Scientist: The target is a bacterial protein of the nuclear transport factor 2 family, and the binder is a 125-residue nanobody.

The target sequence is: MKLKTILTLAVLCFTLTSVTTAQQSDDHEAVRQAVLDYVEGIYEVQPDRIERSVSRELAKVGYWREKDGGTYSESRMSFEQLVEVAKNWNKKGRVDPKTALKEVVIYEIVDQTATVKLRAHWGIDYMHLAKKEGKWLIMNVLWQSPPPQDVK

The starting nanobody is: QVQLVESGGGLVQAGGSLRLSCAASGFTKKIEVMAWFRRAPGKEREFVAAINLRRGSTYYADSVKGRFTISRDHAKNTVSLQMNSLRPEDTAVYYCAALKIVLPTRYLIDNVDYWGQGTRVTVSA

A model of the two together, with the target as the first chain:
């Protein structure tokens, strides 16, 4: 009885741990893919990748400066405007999708939500994602142009 | 759906001034940015100036900063470019542009939704 009870509890803990690890691994790949759809959708002029990876309720705010040492400007972008960016931003091939910067760092995935950093040609995108109907979608983006080189 | 008509180009001596105007008509409610670009003989179009219509923020190419001023008239749906201290290097066809999206100025040219026909500015030495 006590040995079987201890063994049953140990197996339950092991199976719960294993399921959690497998689920987080599946979520990790899905979150990464959503962010890649975002950045590659823009680089490769594929707006359908934005439509499948980004919430229609997107909140996107950006801060950029035109030159080092300049002041930052602010802009907002809706989901519909982002789809238009994907259609136009690289349509002339000014940026080579094969070599363009697209570093994805997943800070944390907690069951329903995730926090990610994307470093891309245009700068740094901080992203929050949510799992909606089994799919991970980018809910908001806070981005900036590349920071000064001396910022650590 | 949006039509842009430039006016105000012409011939002027170096050191002189011109004022370009761009009248926007049609379905303009979704326009977020109005801009001026120019194309000198034998060169590609280049950014000159832009205005964010909601915030009123203005942006200038380094080559024109301090000499050119972009402004808008809400009542007439018109954007103007005051060009002072003109130089021969300012000789170009000047194009009005409208965009539905606010972007850093280096990305504007590929994201222009509507172009005007252009107005010629010639600055003689």

Where do they meet?

Colleague: The site on the target spans a helical stretch from Gln81 to Trp89, strand residues including Trp64, Glu74 and Trp143, and loops carrying Glu66, Arg94 and His121. The nanobody reaches it mainly through CDR3. Numbering runs sequentially along each chain, without an antibody scheme. All structures and binding changes here are computed, and none is checked by measurement.

Scientist: With the starting nanobody as the parent sequence, what do Val102Leu and Asp110Ser do?

Colleague: They are predicted to weaken binding greatly. In the parent's CDR3, Val102 rests against target Trp64 and Ser75, and Asp110 forms a salt bridge with target Arg94. The mutant cannot be placed reliably. Leucine may crowd its site and serine lacks the charge, but their effects cannot be separated.

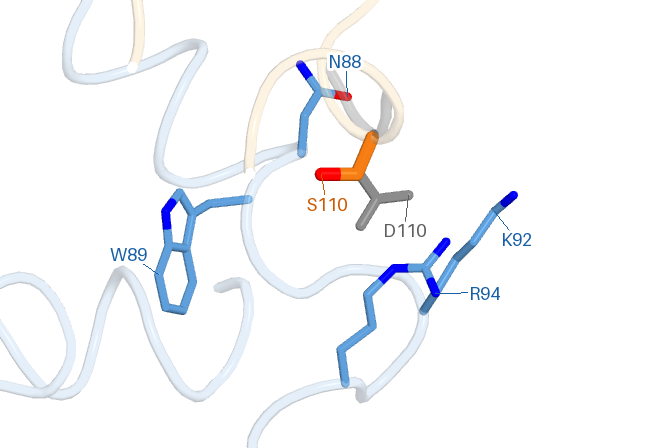
Asp110Ser is overlaid on the parent pose near target Lys92 and Arg94, with the old side chain gray, the new one orange and target residues blue. Each close-up shows one of several predicted models, with close polar atoms joined by dashes; the description keeps to bonds found in a majority of the models.

Scientist: What about Tyr107Ile with Asn111Leu?

Colleague: This pair is also predicted to weaken binding sharply, and its position on the target is uncertain. In CDR3, Tyr107 lies against target Trp89, His121 and Trp122, while Asn111 only grazes the helix. Isoleucine may fit poorly among those rings.

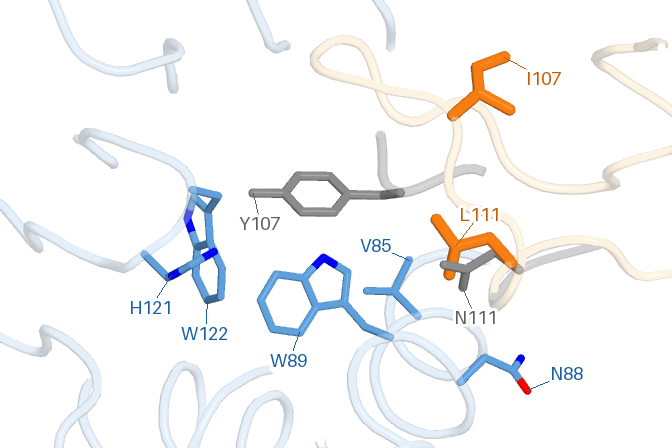
Tyr107Ile and Asn111Leu are overlaid on the parent pose near target Asn88, Trp89 and His121.

Scientist: And Ile101Val alone?

Colleague: That replacement is predicted to strengthen binding, so this mutant becomes the parent sequence. Ile101 in CDR3 touches target Gln81, Glu84 and Val85, and valine gives up only Glu84. Binder Glu32 in CDR1 gains a hydrogen bond to target Gln81, and binder Asp110 now meets target Lys92. The smaller side chain perhaps lets the loops settle closer.

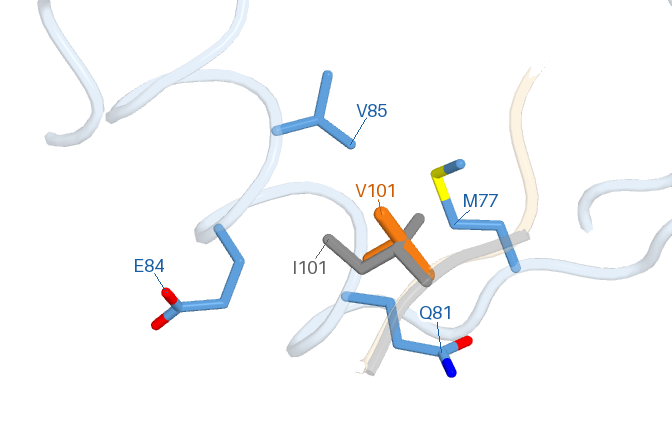
Ile101Val is shown with target Gln81, Glu84 and Val85.

Scientist: How do Thr105Val and Tyr107Asp fare?

Colleague: Predicted binding is about unchanged, and the parent sequence stays. At CDR3 position 105, valine keeps the backbone hydrogen bond and packing with target Glu66 but loses threonine's side-chain bond. Binder Asp107 gives up target His121, yet still touches Trp89 and hydrogen-bonds to it. Binder Pro104 loses target Trp143. The new bond may offset these losses.

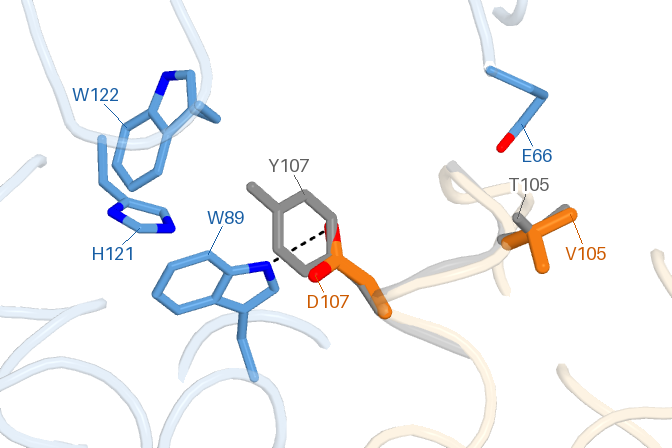
Thr105Val and Tyr107Asp are shown with target Glu66, Trp89 and His121.

Scientist: What happens with Arg55Tyr and Tyr107Ile?

Colleague: Binding is predicted to weaken greatly, with no dependable model of the complex. Arg55 in CDR2 forms a salt bridge with target Glu74, which neutral tyrosine cannot replace. Tyr107Ile again removes the ring beside target Trp89, so either replacement could be responsible.

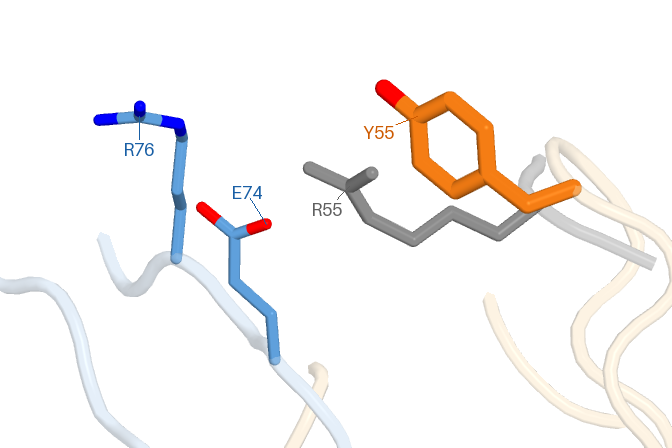
Arg55Tyr is overlaid on the parent pose near target Glu74 and Arg76.

Scientist: And Tyr107Asp by itself?

Colleague: It is predicted to weaken binding severely. The mutant has no trustworthy pose, plausibly because tyrosine's packing against target Trp89 and His121 is gone. Yet the same aspartate is tolerated alongside Thr105Val, and the contacts do not explain that difference.

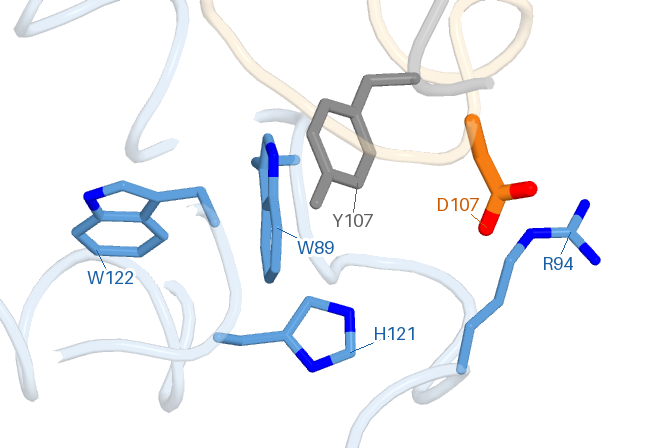
Tyr107Asp is overlaid on the parent pose near target Trp89, His121 and Trp122.

Scientist: What do Pro104Met and Asp113Asn give?

Colleague: A large predicted weakening, with the placement unresolved. Binder Pro104 sits against target Trp64 and Trp143, and its rigid ring may also shape CDR3. Asp113Asn removes a negative charge near target Glu84, which looks harmless, so losing proline is the likelier cause, though no mutant isolates it.

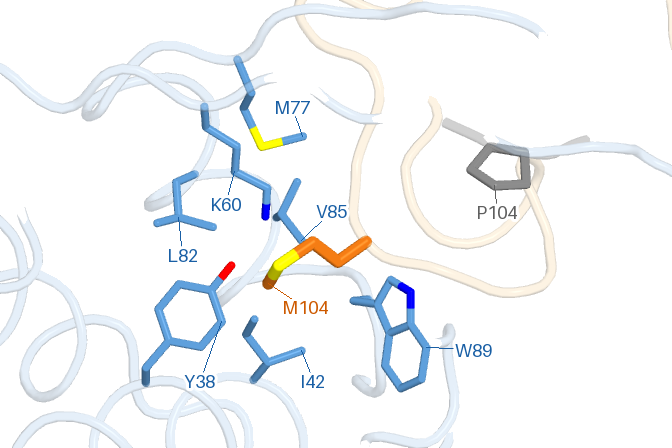
Pro104Met is overlaid on the parent pose near target Tyr38, Met77 and Trp89.

Scientist: How about Arg55Lys with Asn111Trp?

Colleague: Together they are predicted to weaken binding greatly. In the parent, Arg55 pairs with target Glu74 and Asn111 touches target Asn88, but the mutant's contacts are uncertain. Lysine keeps the charge with a different geometry, and tryptophan may be too bulky beside the helix.

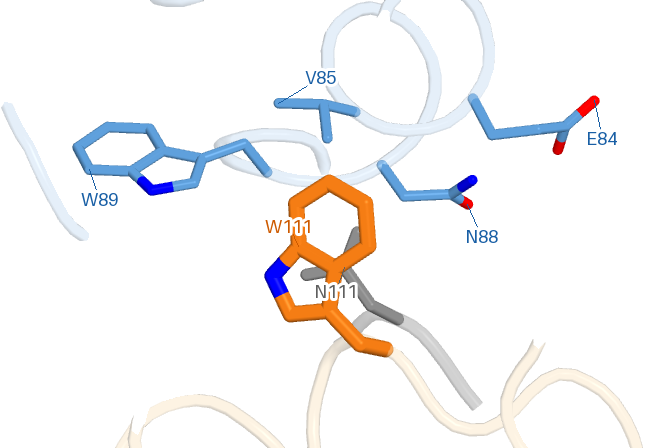
Asn111Trp is shown with target Val85, Asn88 and Trp89.

Scientist: And Asn111Trp with Leu103Tyr?

Colleague: Much weaker binding is predicted again, without a reliable pose. Leu103 in CDR3 lies against target Val85, so both replacements add bulk facing the helix. Tryptophan is a shared suspect in these two mutants, although its partners could each be harmful.

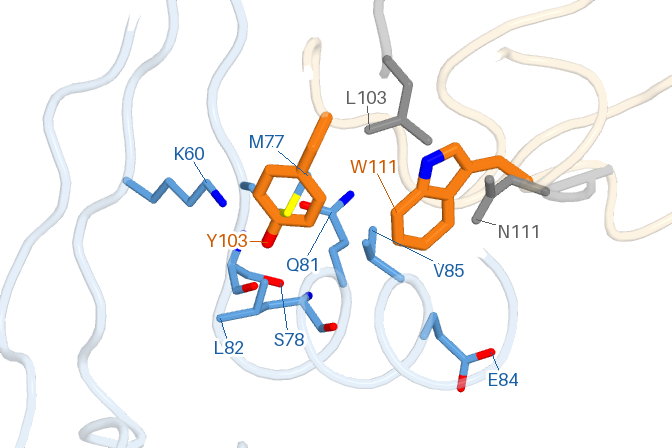
Leu103Tyr and Asn111Trp are overlaid on the parent pose near target Met77, Gln81 and Val85.

Scientist: What if Val101Ile accompanies Tyr107Asp?

Colleague: That combination is predicted to weaken binding sharply, and no clear arrangement emerges. It restores the larger side chain beside target Gln81 and Val85 while removing the ring that meets Trp89. Each replacement is also unfavorable in its single comparison.

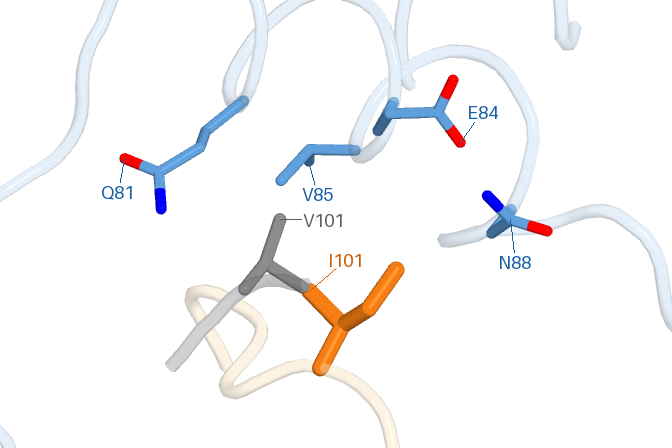
Val101Ile is shown with target Gln81, Glu84 and Val85.

Scientist: What comes of Lys100Asn and Asn111Phe?

Colleague: They leave predicted binding much the same and are not kept. At CDR3 position 100, asparagine preserves the backbone hydrogen bond to target Gln81. Phenylalanine extends the contact with target Asn88 to Val85 and Trp89, and binder Asp110 gains a salt bridge to target Lys92. However, binder Glu32, Val101 and Pro104 lose target Gln81, Val85 and Trp143, respectively, which may cancel the gains.

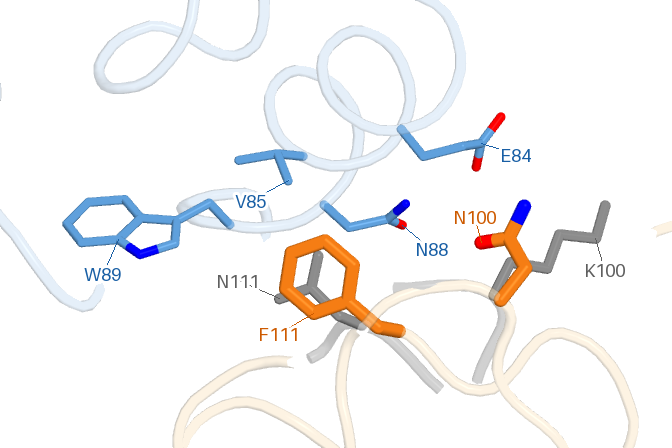
Lys100Asn and Asn111Phe are shown with target Val85, Asn88 and Trp89.

Scientist: And Val101Thr with Ile109Glu?

Colleague: No appreciable change in binding is predicted, so the parent sequence stands. Threonine touches target Met77 instead of Gln81 and Val85, while CDR3 position 109 only brushes target Arg94 either way. Binder Asp110 gains the salt bridge to target Lys92 and binder Glu32 loses its bond to target Gln81, apparently an even trade.

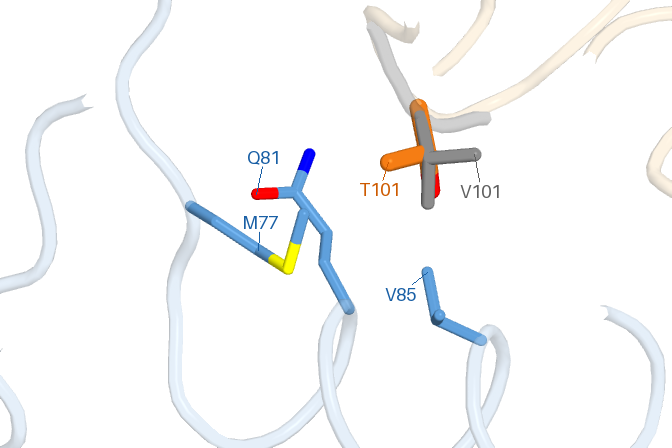
Val101Thr is shown with target Met77, Gln81 and Val85.

Scientist: What does Thr105Arg do?

Colleague: It is predicted to weaken binding greatly. Threonine hydrogen-bonds to target Glu66 through both backbone and side chain, whereas the mutant cannot be positioned with confidence. Despite its complementary charge, arginine is probably too long for a spot that accommodates threonine or, in one pairing, valine.

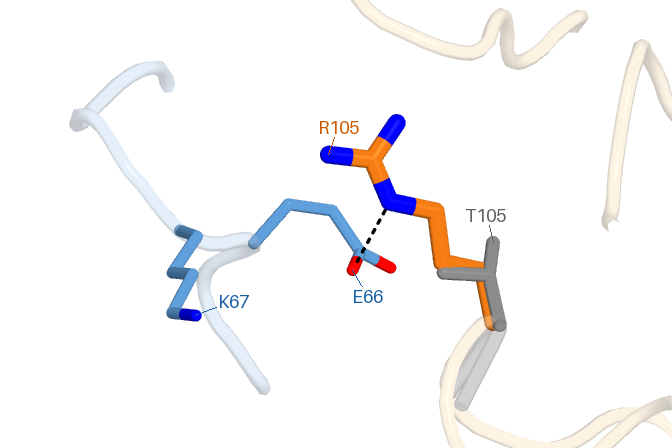
Thr105Arg is shown with target Glu66 and Lys67.

Scientist: How do Lys100Gln and Asp113Ser compare?

Colleague: They are predicted to strengthen binding, and both enter the parent sequence. Glutamine retains the backbone bond to target Gln81. Serine removes a CDR3 negative charge beside target Glu84 and makes little contact itself. Relief of repulsion is a plausible reason, though neither replacement appears alone.

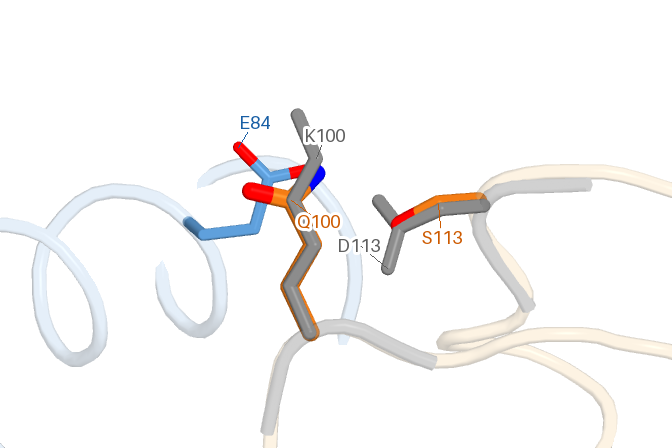
Lys100Gln and Asp113Ser are shown with target Glu84.

Scientist: What about Gln100His with Asn111Leu?

Colleague: Binding is predicted to strengthen, and both are carried forward. Histidine keeps the backbone bond to target Gln81, and leucine reaches target Val85 as well as Asn88. Binder Leu103 gains target Met77, while binder Val101 and Asp110 stop packing against target Val85 and Arg94, respectively. Leucine may cover the helix without crowding it, although histidine could contribute. This also points toward Tyr107Ile as the problem in the earlier Asn111Leu mutant.

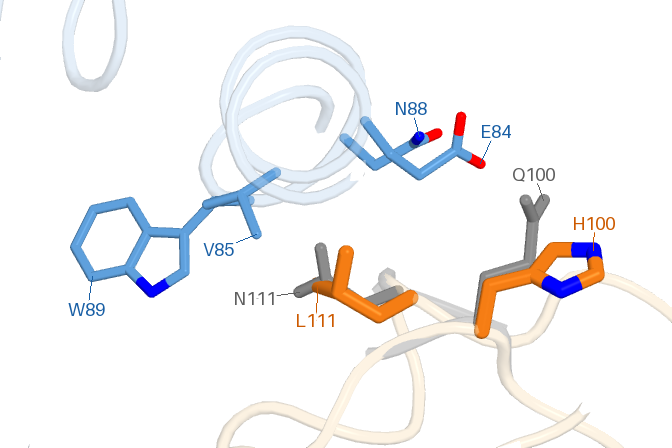
Gln100His and Asn111Leu are shown with target Glu84, Val85 and Asn88.

Scientist: Which design ranks highest overall?

Colleague: That one. Relative to the start it carries Lys100His, Ile101Val, Asn111Leu and Asp113Ser, which together are predicted to strengthen binding greatly, with a confidently modelled interface.

Its sequence is: QVQLVESGGGLVQAGGSLRLSCAASGFTKKIEVMAWFRRAPGKEREFVAAINLRRGSTYYADSVKGRFTISRDHAKNTVSLQMNSLRPEDTAVYYCAALHVVLPTRYLIDLVSYWGQGTRVTVSA

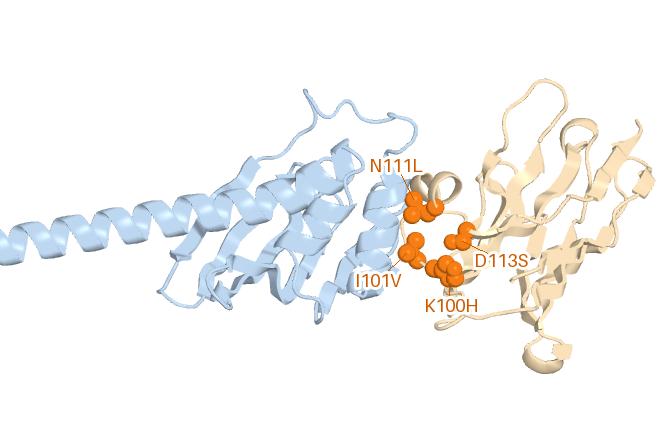
The whole final complex shows the target in pale blue and the binder in pale orange, with side chains that differ from the start as orange spheres.

Scientist: So what does this target want from a binder?

Colleague: The predictions favor a CDR3 with compact Val102 and Pro104 against target Trp64, small Thr105 bonded to target Glu66, and aromatic Tyr107 on target Trp89. Around these, binder Arg55, Asp62 and Asp110 pair with the opposite charges of target Glu74, Lys67 and Arg94, while binder Glu32 and Tyr59 hydrogen-bond to target Gln81 and Ser73.

Facing the helix, the favored binder has valine at 101, a medium hydrophobic side chain at 111 and a small neutral one at 113. Position 100 bonds through its backbone and accepts several side chains. The predictions argue against arginine at 105 and against replacing Tyr107, where aspartate is tolerated only alongside Val105. Tryptophan at 111, larger residues at 102 to 104, and replacements of Arg55 or Asp110 also look risky, though that evidence comes only from paired replacements.